The target is an acyl carrier protein from Actinomycetes, possibly a single domain of it.

Target sequence: MSTIRELQEHITETYLPDVDPSELDRELDLLDSGVVDSLGVLRLIAWIDKRYGLALGNADVTLDDFRTISAISDLIDRERRPVARPM

Starting nanobody binder, numbered sequentially along the chain: QVQLVESGGGLAQAGGSLRLSCAASGRLPDNYVMAWFRQPPGKEREFVAAGGGDMSSTYYADSVKGRFTISRDNAKNTVYLQMNSLKPEDTAVYYCAAFVIDSSRGLRIIFYWGQGTQVTVSS

Structure prediction before any mutation:
């Protein structure tokens, strides 16, 4: 299952239960539409970290990284790259 | 600039209770979330609980739902984590965090972290 499809499934299940995941526009502004508020962004971070093995609380992220499903997908791809820092 | 100081950690027996406190110095912006994270021995930091500034909305990790409660004392600018029915798996360093959207820096998301408080649950 692609990252976009996984995000569509999760967001409809959690935030938009009456919407078919395949019909959720990946460019819908999740923030301005009110689908996801500030607590919702933190919930998304927690889910993403668990699902994709990330630590976004330590990453350089902006609110715009969570604005659309496409933006979240790009954030996940950006943070899954091979480790660039020594650790 | 916000400083967070945790307290209330310690040793508990399985089935027991502890209450963690997080005192914040200064006042957070209107669009913030307070959260608790924990780092178990040898594992990465994981989410525990979160609430908006007035705690009208809250969210919990599945592993602590029904056992842990996040709350706030507005008069003291203090956030609490009440931990009931403790299990050995709850052993961790617990961190208070403030999740803040910084409009002055392009809506950058900033986490302010406390120093952590050790919770040890014996069987």
């Amino acid at each position: 299952m692609s990252t976009i499809r996984e995000l569509q499934e999760h967001i409809t299940e959690t935030y938009l239960p009456d919407v078919d995941p395949s019909e959720l526009d990946r460019e819908l502004d999740l923030l301005d539409s009110g689908v996801v508020d500030s607590l919702g962004v933190l919930r998304l971070i927690a889910w993403i970290d668990k699902r994709y093995g990330l630590a976004l609380g330590n990453a350089d992220v902006t609110l715009d990284d969570f604005r659309t499903i496409s933006a979240i997908s790009d954030l996940i791809d950006r943070e899954r790259r091979p480790v660039a820092r020594p650790m | 600039q916000v400083q967070l100081v945790e307290s209330g950690g310690g040793l508990a027996q399985a089935g027991g209770s502890l209450r963690l406190s997080c005192a914040a110095s200064g006042r957070l912006p209107d669009n913030y979330v307070m959260a608790w994270f924990r780092q178990p021995p040898g594992k990465e930091r994981e989410f525990v609980a979160a609430g908006g500034g007035d705690m009208s909305s809250t969210y919990y990790a599945d592993s602590v739902k029904g056992r842990f409660t996040i709350s706030r004392d507005n008069a003291k600018n203090t956030v609490y984590l009440q931990m009931n029915s403790l299990k050995p798996e709850d052993t961790a360093v617990y961190y208070c965090a403030a999740f803040v959207i910084d409009s002055s820096r392009g809506l950058r998301i900033i986490f302010y972290w406390g120093q952590g408080t050790q919770v040890t649950v014996s069987s």

The structures and effects described here are a model's predictions, unverified by experiment.

## Trial 1

Following p.Thr58Val + p.Phe111Ile, how does the binder compare with the starting design?

Prediction: It binds worse, and its placement becomes uncertain. Thr58 in CDR2 only grazes target Leu39, whereas Phe111 in CDR3 rests against target Leu42, Ile45 and Gly57. Isoleucine may cover that patch less well, but neither mutation is tested alone.

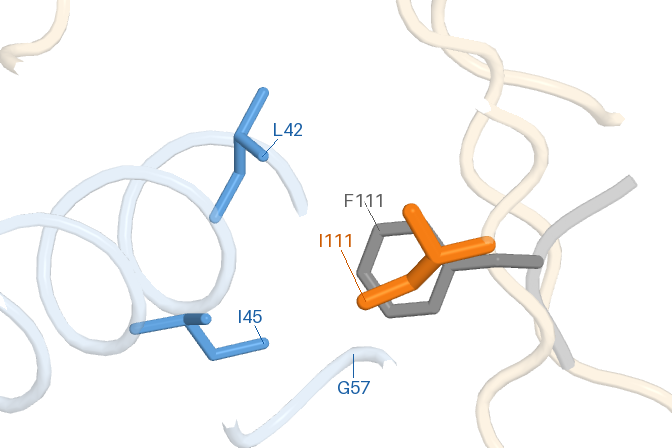
The p.Phe111Ile site with target Leu42, Ile45 and Gly57, showing the old side chain gray, the new one orange and target residues blue. In every panel, a dashed line is a polar contact in that particular model; a bond that most other predictions lack is treated as absent in the text.

## Trial 2

Does the p.Ile109Ser variant retain less affinity than the current lead, still the starting design?

Prediction: Yes, far less, with no reliable placement. Ile109 in CDR3 forms a backbone hydrogen bond with target Val61 and nestles among Val61, Thr62, Leu63 and Phe66. Small, polar serine probably leaves this largely hydrophobic site unfilled.

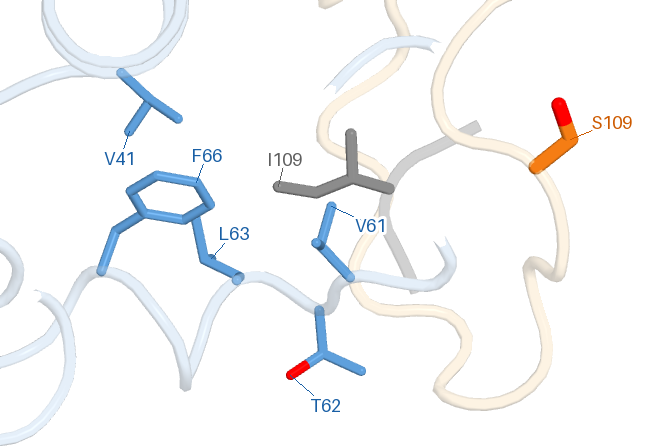
The p.Ile109Ser variant laid onto the earlier pose, with target Val41, Val61, Thr62, Leu63 and Phe66.

## Trial 3

What change in affinity results from p.Gly51Ser + p.Ser57Phe?

Prediction: Affinity falls, and the binding geometry becomes doubtful. Both original CDR2 residues merely brush target Leu39. Added bulk could crowd the loop, but such faint contacts do not settle the cause.

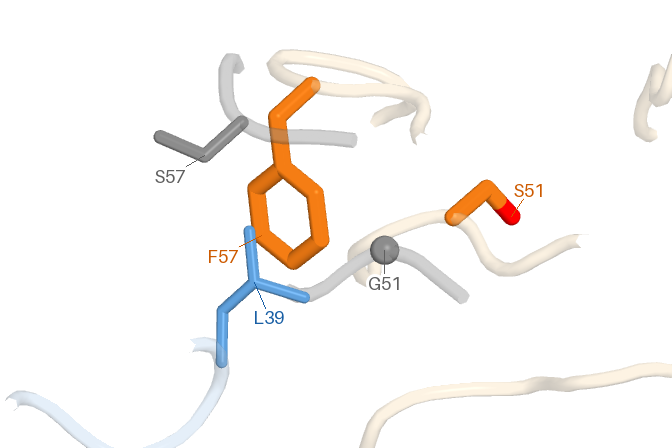
The p.Gly51Ser + p.Ser57Phe sites with target Leu39.

## Trial 4

How does binding compare with the current lead after p.Phe111Arg?

Prediction: It is far worse, with no dependable pose. Arginine brings a charge where the ring meets target Leu42, Ile45 and Gly57, a nonpolar surface that probably compensates poorly for burying it.

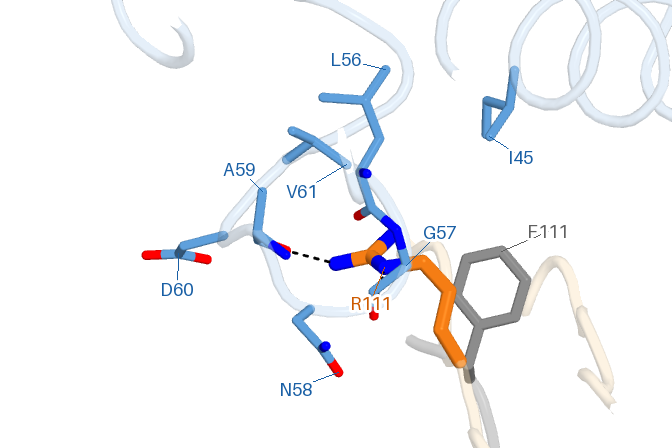
The p.Phe111Arg site with target Ile45, Leu56, Gly57, Asn58, Ala59, Asp60 and Val61.

## Trial 5

Does p.Phe99Met leave less affinity than the current lead has?

Prediction: No, the variant holds far more and becomes the current lead. In CDR3, Phe99 contacts target Val41, Leu42 and Ile45, while methionine keeps only Val41 and Leu42. Elsewhere, binder Asn31 gains a hydrogen bond to target Ser38, and binder Ala35 meets Leu42. The slimmer, flexible side chain may let CDR1 settle against this helix.

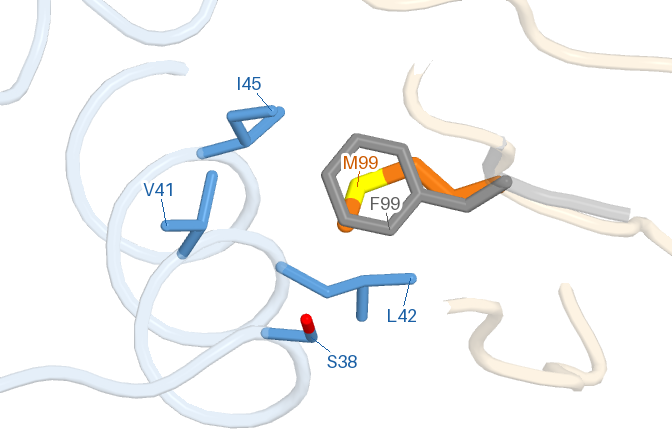
The p.Phe99Met site with target Ser38, Val41, Leu42 and Ile45.

## Trial 6

What happens to affinity with p.Ala50Gln + p.Met99Phe?

Prediction: It falls steeply, and the pose is unresolved. Restoring phenylalanine beside target Val41 and Leu42 undoes the previous gain. Glutamine may also crowd CDR2, where Ala50 lightly touches target Leu39 and Leu42.

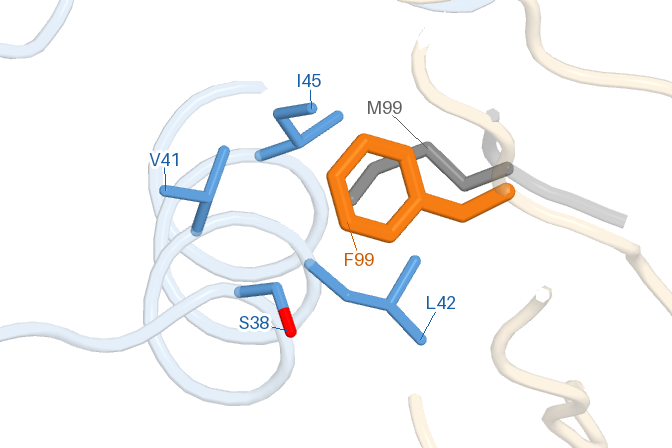
The p.Met99Phe site with target Ser38, Val41, Leu42 and Ile45.

## Trial 7

Following p.Val33Ala + p.Tyr59Arg + p.Gly106Arg + p.Phe111Trp, how does the binder compare with the current lead?

Prediction: It binds far worse. In CDR1, Val33 fits against target Ser38, Leu39 and Leu42, but alanine only skims the leucines. In CDR2, Arg59 adds contact with Leu39 but puts a positive charge beside target Arg43, where tyrosine lay. In CDR3, Arg106 grazes target Asp60 and Thr62, and Trp111 keeps phenylalanine's contacts. Lost packing and repulsion are plausible causes, though neither is isolated.

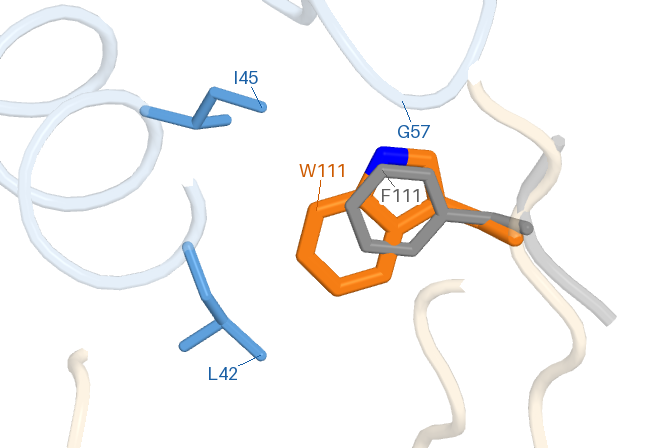
The p.Phe111Trp site with target Leu42, Ile45 and Gly57.

## Trial 8

Does the p.Val33Thr + p.Tyr59His + p.Ile101Trp + p.Ile109Val variant retain less affinity than the current lead?

Prediction: Yes, far less, and it cannot be placed with confidence. Thr33 adds polarity by the target's leucines, His59 offers target Arg43 a smaller ring, Trp101 adds bulk by target Leu63, and Val109 shortens a well-enclosed side chain. Any could contribute.

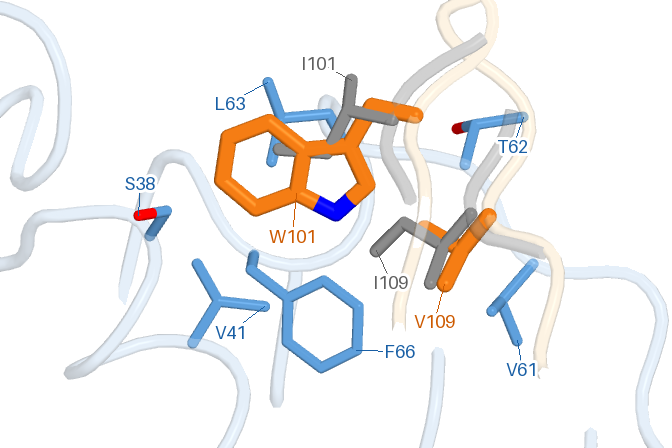
The p.Ile101Trp + p.Ile109Val sites with target Ser38, Val41, Val61, Thr62, Leu63 and Phe66.

## Trial 9

How does affinity respond to p.Gly51Asn + p.Arg108Gly?

Prediction: It drops sharply. Asn51 brushes target Leu39 as glycine does. Gly108 in CDR3 loses arginine's light contact with target Asp60, and binder Asn31 loses its hydrogen bond to target Ser38. Removing a favorable charge or loosening CDR3 may matter, but the two mutations cannot be separated.

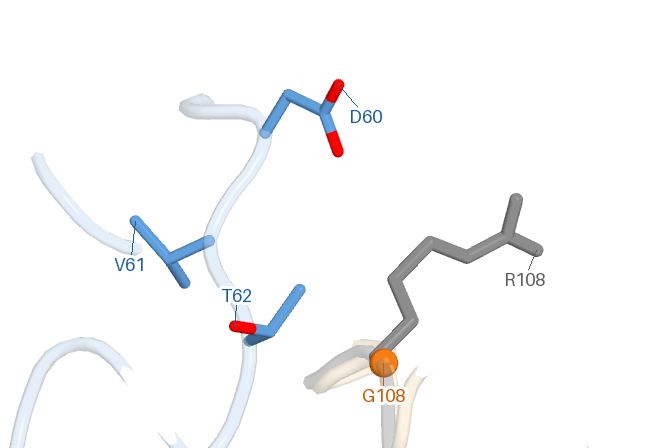
The p.Arg108Gly site with target Asp60, Val61 and Thr62.

## Trial 10

How does p.Gly51Tyr + p.Ser57Val + p.Ile101Val + p.Phe111Tyr compare with the current lead?

Prediction: It binds far worse, with an uncertain pose. The CDR2 mutations add bulk near target Leu39, Val101 offers less to target Leu63, and Tyr111 brings a hydroxyl to a nonpolar patch. Their separate effects are unknown.

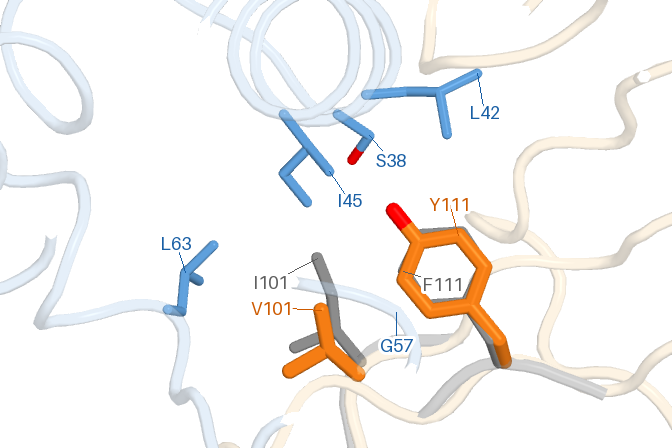
The p.Ile101Val + p.Phe111Tyr sites with target Ser38, Leu42, Ile45, Gly57 and Leu63.

## Trial 11

Is less affinity retained with p.Thr58Ser + p.Leu107Arg?

Prediction: No, it stays about the same, and the current lead stands. Ser58 still grazes target Leu39. In CDR3, Arg107 keeps leucine's backbone hydrogen bond and packing with target Leu63. It adds a salt bridge to target Asp64 but approaches the like-charged Arg67, so the two effects may cancel.

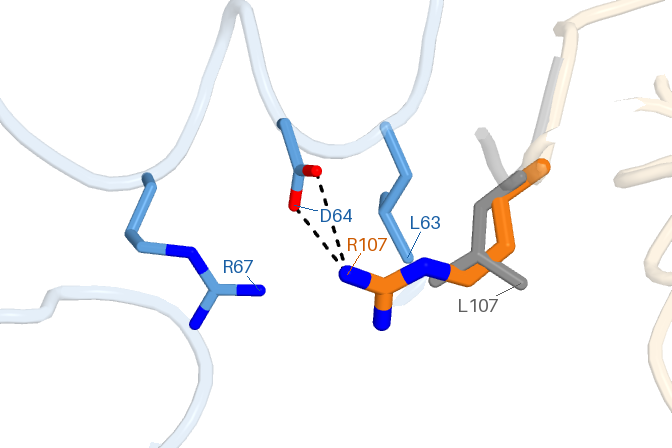
The p.Leu107Arg site with target Leu63, Asp64 and Arg67.

## Trial 12

What change in affinity results from p.Ala35Phe?

Prediction: Affinity falls heavily, and no trustworthy pose emerges. Binder Ala35 already sits against target Leu42, probably leaving no room for a ring.

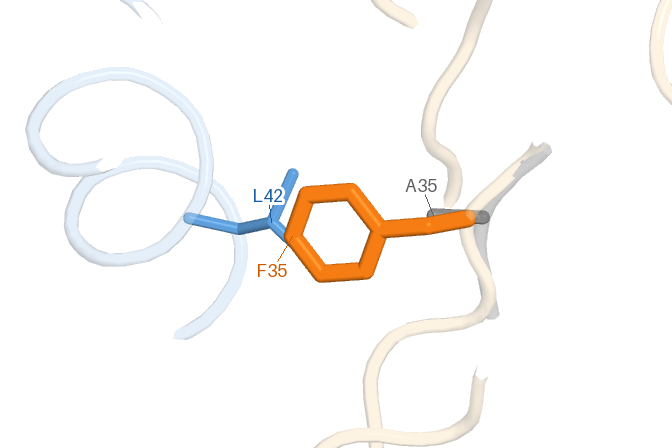
The p.Ala35Phe variant laid onto the earlier pose, with target Leu42.

## Trial 13

Following p.Asn31Asp + p.Ser103Arg + p.Leu107Gly + p.Ile110Val, how does the binder compare with the current lead?

Prediction: It binds better, and all four mutations carry forward. Asp31 preserves the hydrogen bond to target Ser38. Gly107 gives up packing against target Leu63 but keeps the backbone bond, suggesting that this side chain is dispensable. CDR3 positions 103 and 110 make no lasting target contact before or after. The contacts do not explain the gain.

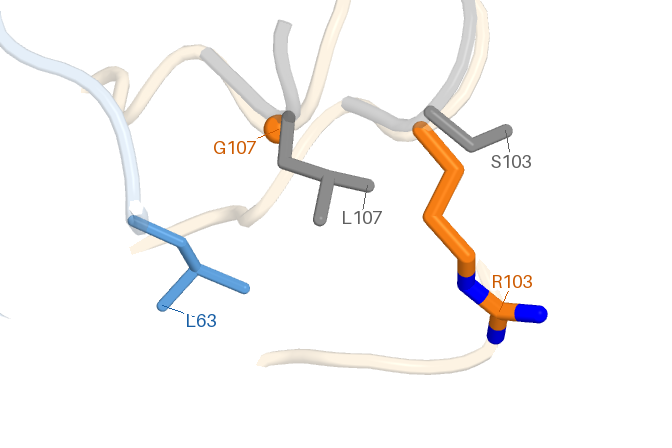
The p.Ser103Arg + p.Leu107Gly sites with target Leu63.

## Trial 14

Does the p.Val33Ile + p.Gly107Thr + p.Arg108Tyr + p.Phe111Tyr variant retain less affinity than the current lead?

Prediction: Yes, far less, with its placement in doubt. Ile33 may crowd target Ser38, Leu39 and Leu42, and Thr107 may constrain the backbone that bonds to target Leu63. Tyr108 removes the charge near target Asp60, while Tyr111 adds polarity near target Ile45. No single cause is isolated.

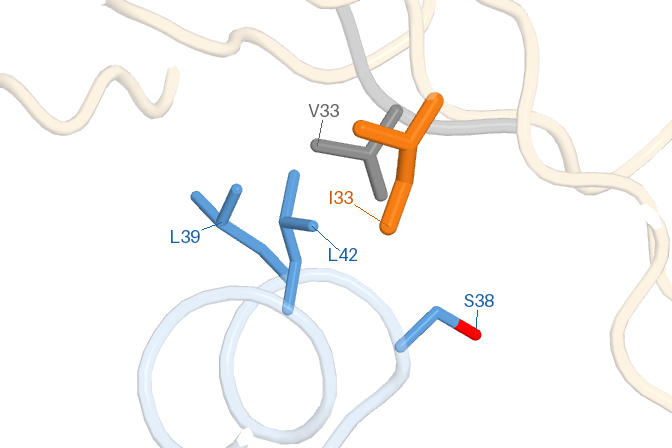
The p.Val33Ile site with target Ser38, Leu39 and Leu42.

## Trial 15

What happens to affinity with p.Tyr32His + p.Gly52Asn?

Prediction: It rises, and this variant becomes the current lead. Neither position, in CDR1 and CDR2 respectively, touches the target consistently before or after. Binder Asp31's hydrogen bond to target Ser38 gives way to one involving backbone, so the benefit may come indirectly through loop shape.

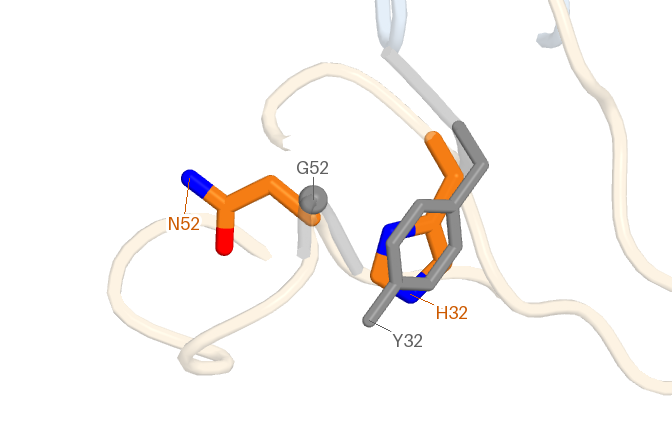
The p.Tyr32His + p.Gly52Asn sites, with no target residue close enough to be drawn.

## Trial 16

How does binding compare with the current lead when p.Phe111Arg is made in this background?

Prediction: It is far worse. Arginine stays against target Gly57 and hydrogen-bonds to its backbone, but loses target Ile45. Framework Phe47 also loses target Ala46. The polar bond apparently cannot replace this hydrophobic packing.

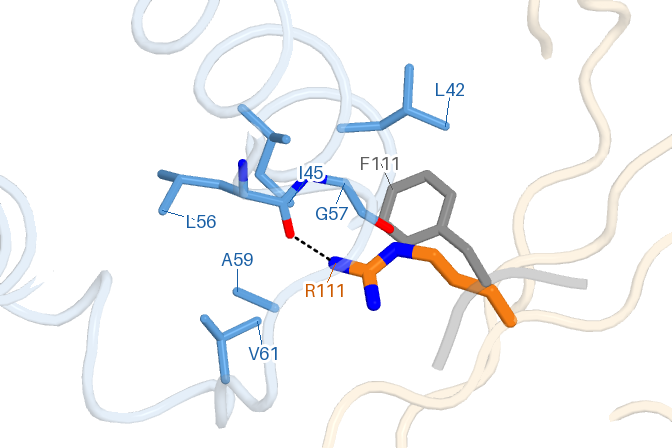
The p.Phe111Arg site with target Leu42, Ile45, Leu56, Gly57, Ala59 and Val61.

## What the predictions favor

The best design comes from trial 15 and carries p.Asn31Asp + p.Tyr32His + p.Gly52Asn + p.Phe99Met + p.Ser103Arg + p.Leu107Gly + p.Ile110Val. It has a confidently modelled interface and is predicted to bind far better than the start.

Final sequence: QVQLVESGGGLAQAGGSLRLSCAASGRLPDDHVMAWFRQPPGKEREFVAAGNGDMSSTYYADSVKGRFTISRDNAKNTVYLQMNSLKPEDTAVYYCAAMVIDRSRGGRIVFYWGQGTQVTVSS

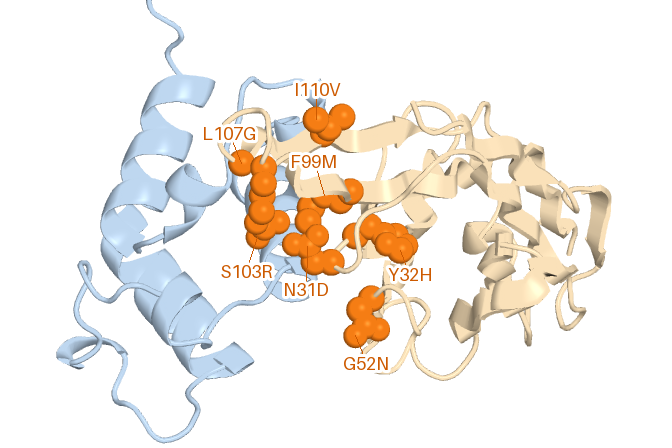
The final complex, with the target pale blue, the binder pale orange and side chains differing from the start as orange spheres.

The predictions favor closely fitted nonpolar side chains around target Leu42: binder Val33, a small Ala35, framework Phe47, and methionine rather than phenylalanine at 99. Binder Phe111 covers target Ile45 and Gly57, while Ile101 and Ile109 meet target Leu63, with Ile109 also reaching Val61 and Phe66.

Polar contacts border this core. The backbones of binder residues 107 and 109 pair with target Leu63 and Val61, and 107 needs no side chain to do so. Binder Asp31 bonds to target Ser38, Arg108 forms a salt bridge with target Asp60, and uncharged Tyr59 lies against target Arg43.

The clearest changes to avoid are a bulky ring at binder position 35, a small polar residue at 109 and arginine at 111. Enlarging binder positions 50, 51 or 57, placing positive charge at 59 and removing it from 108 also look unfavorable, though that evidence comes only from combined mutations.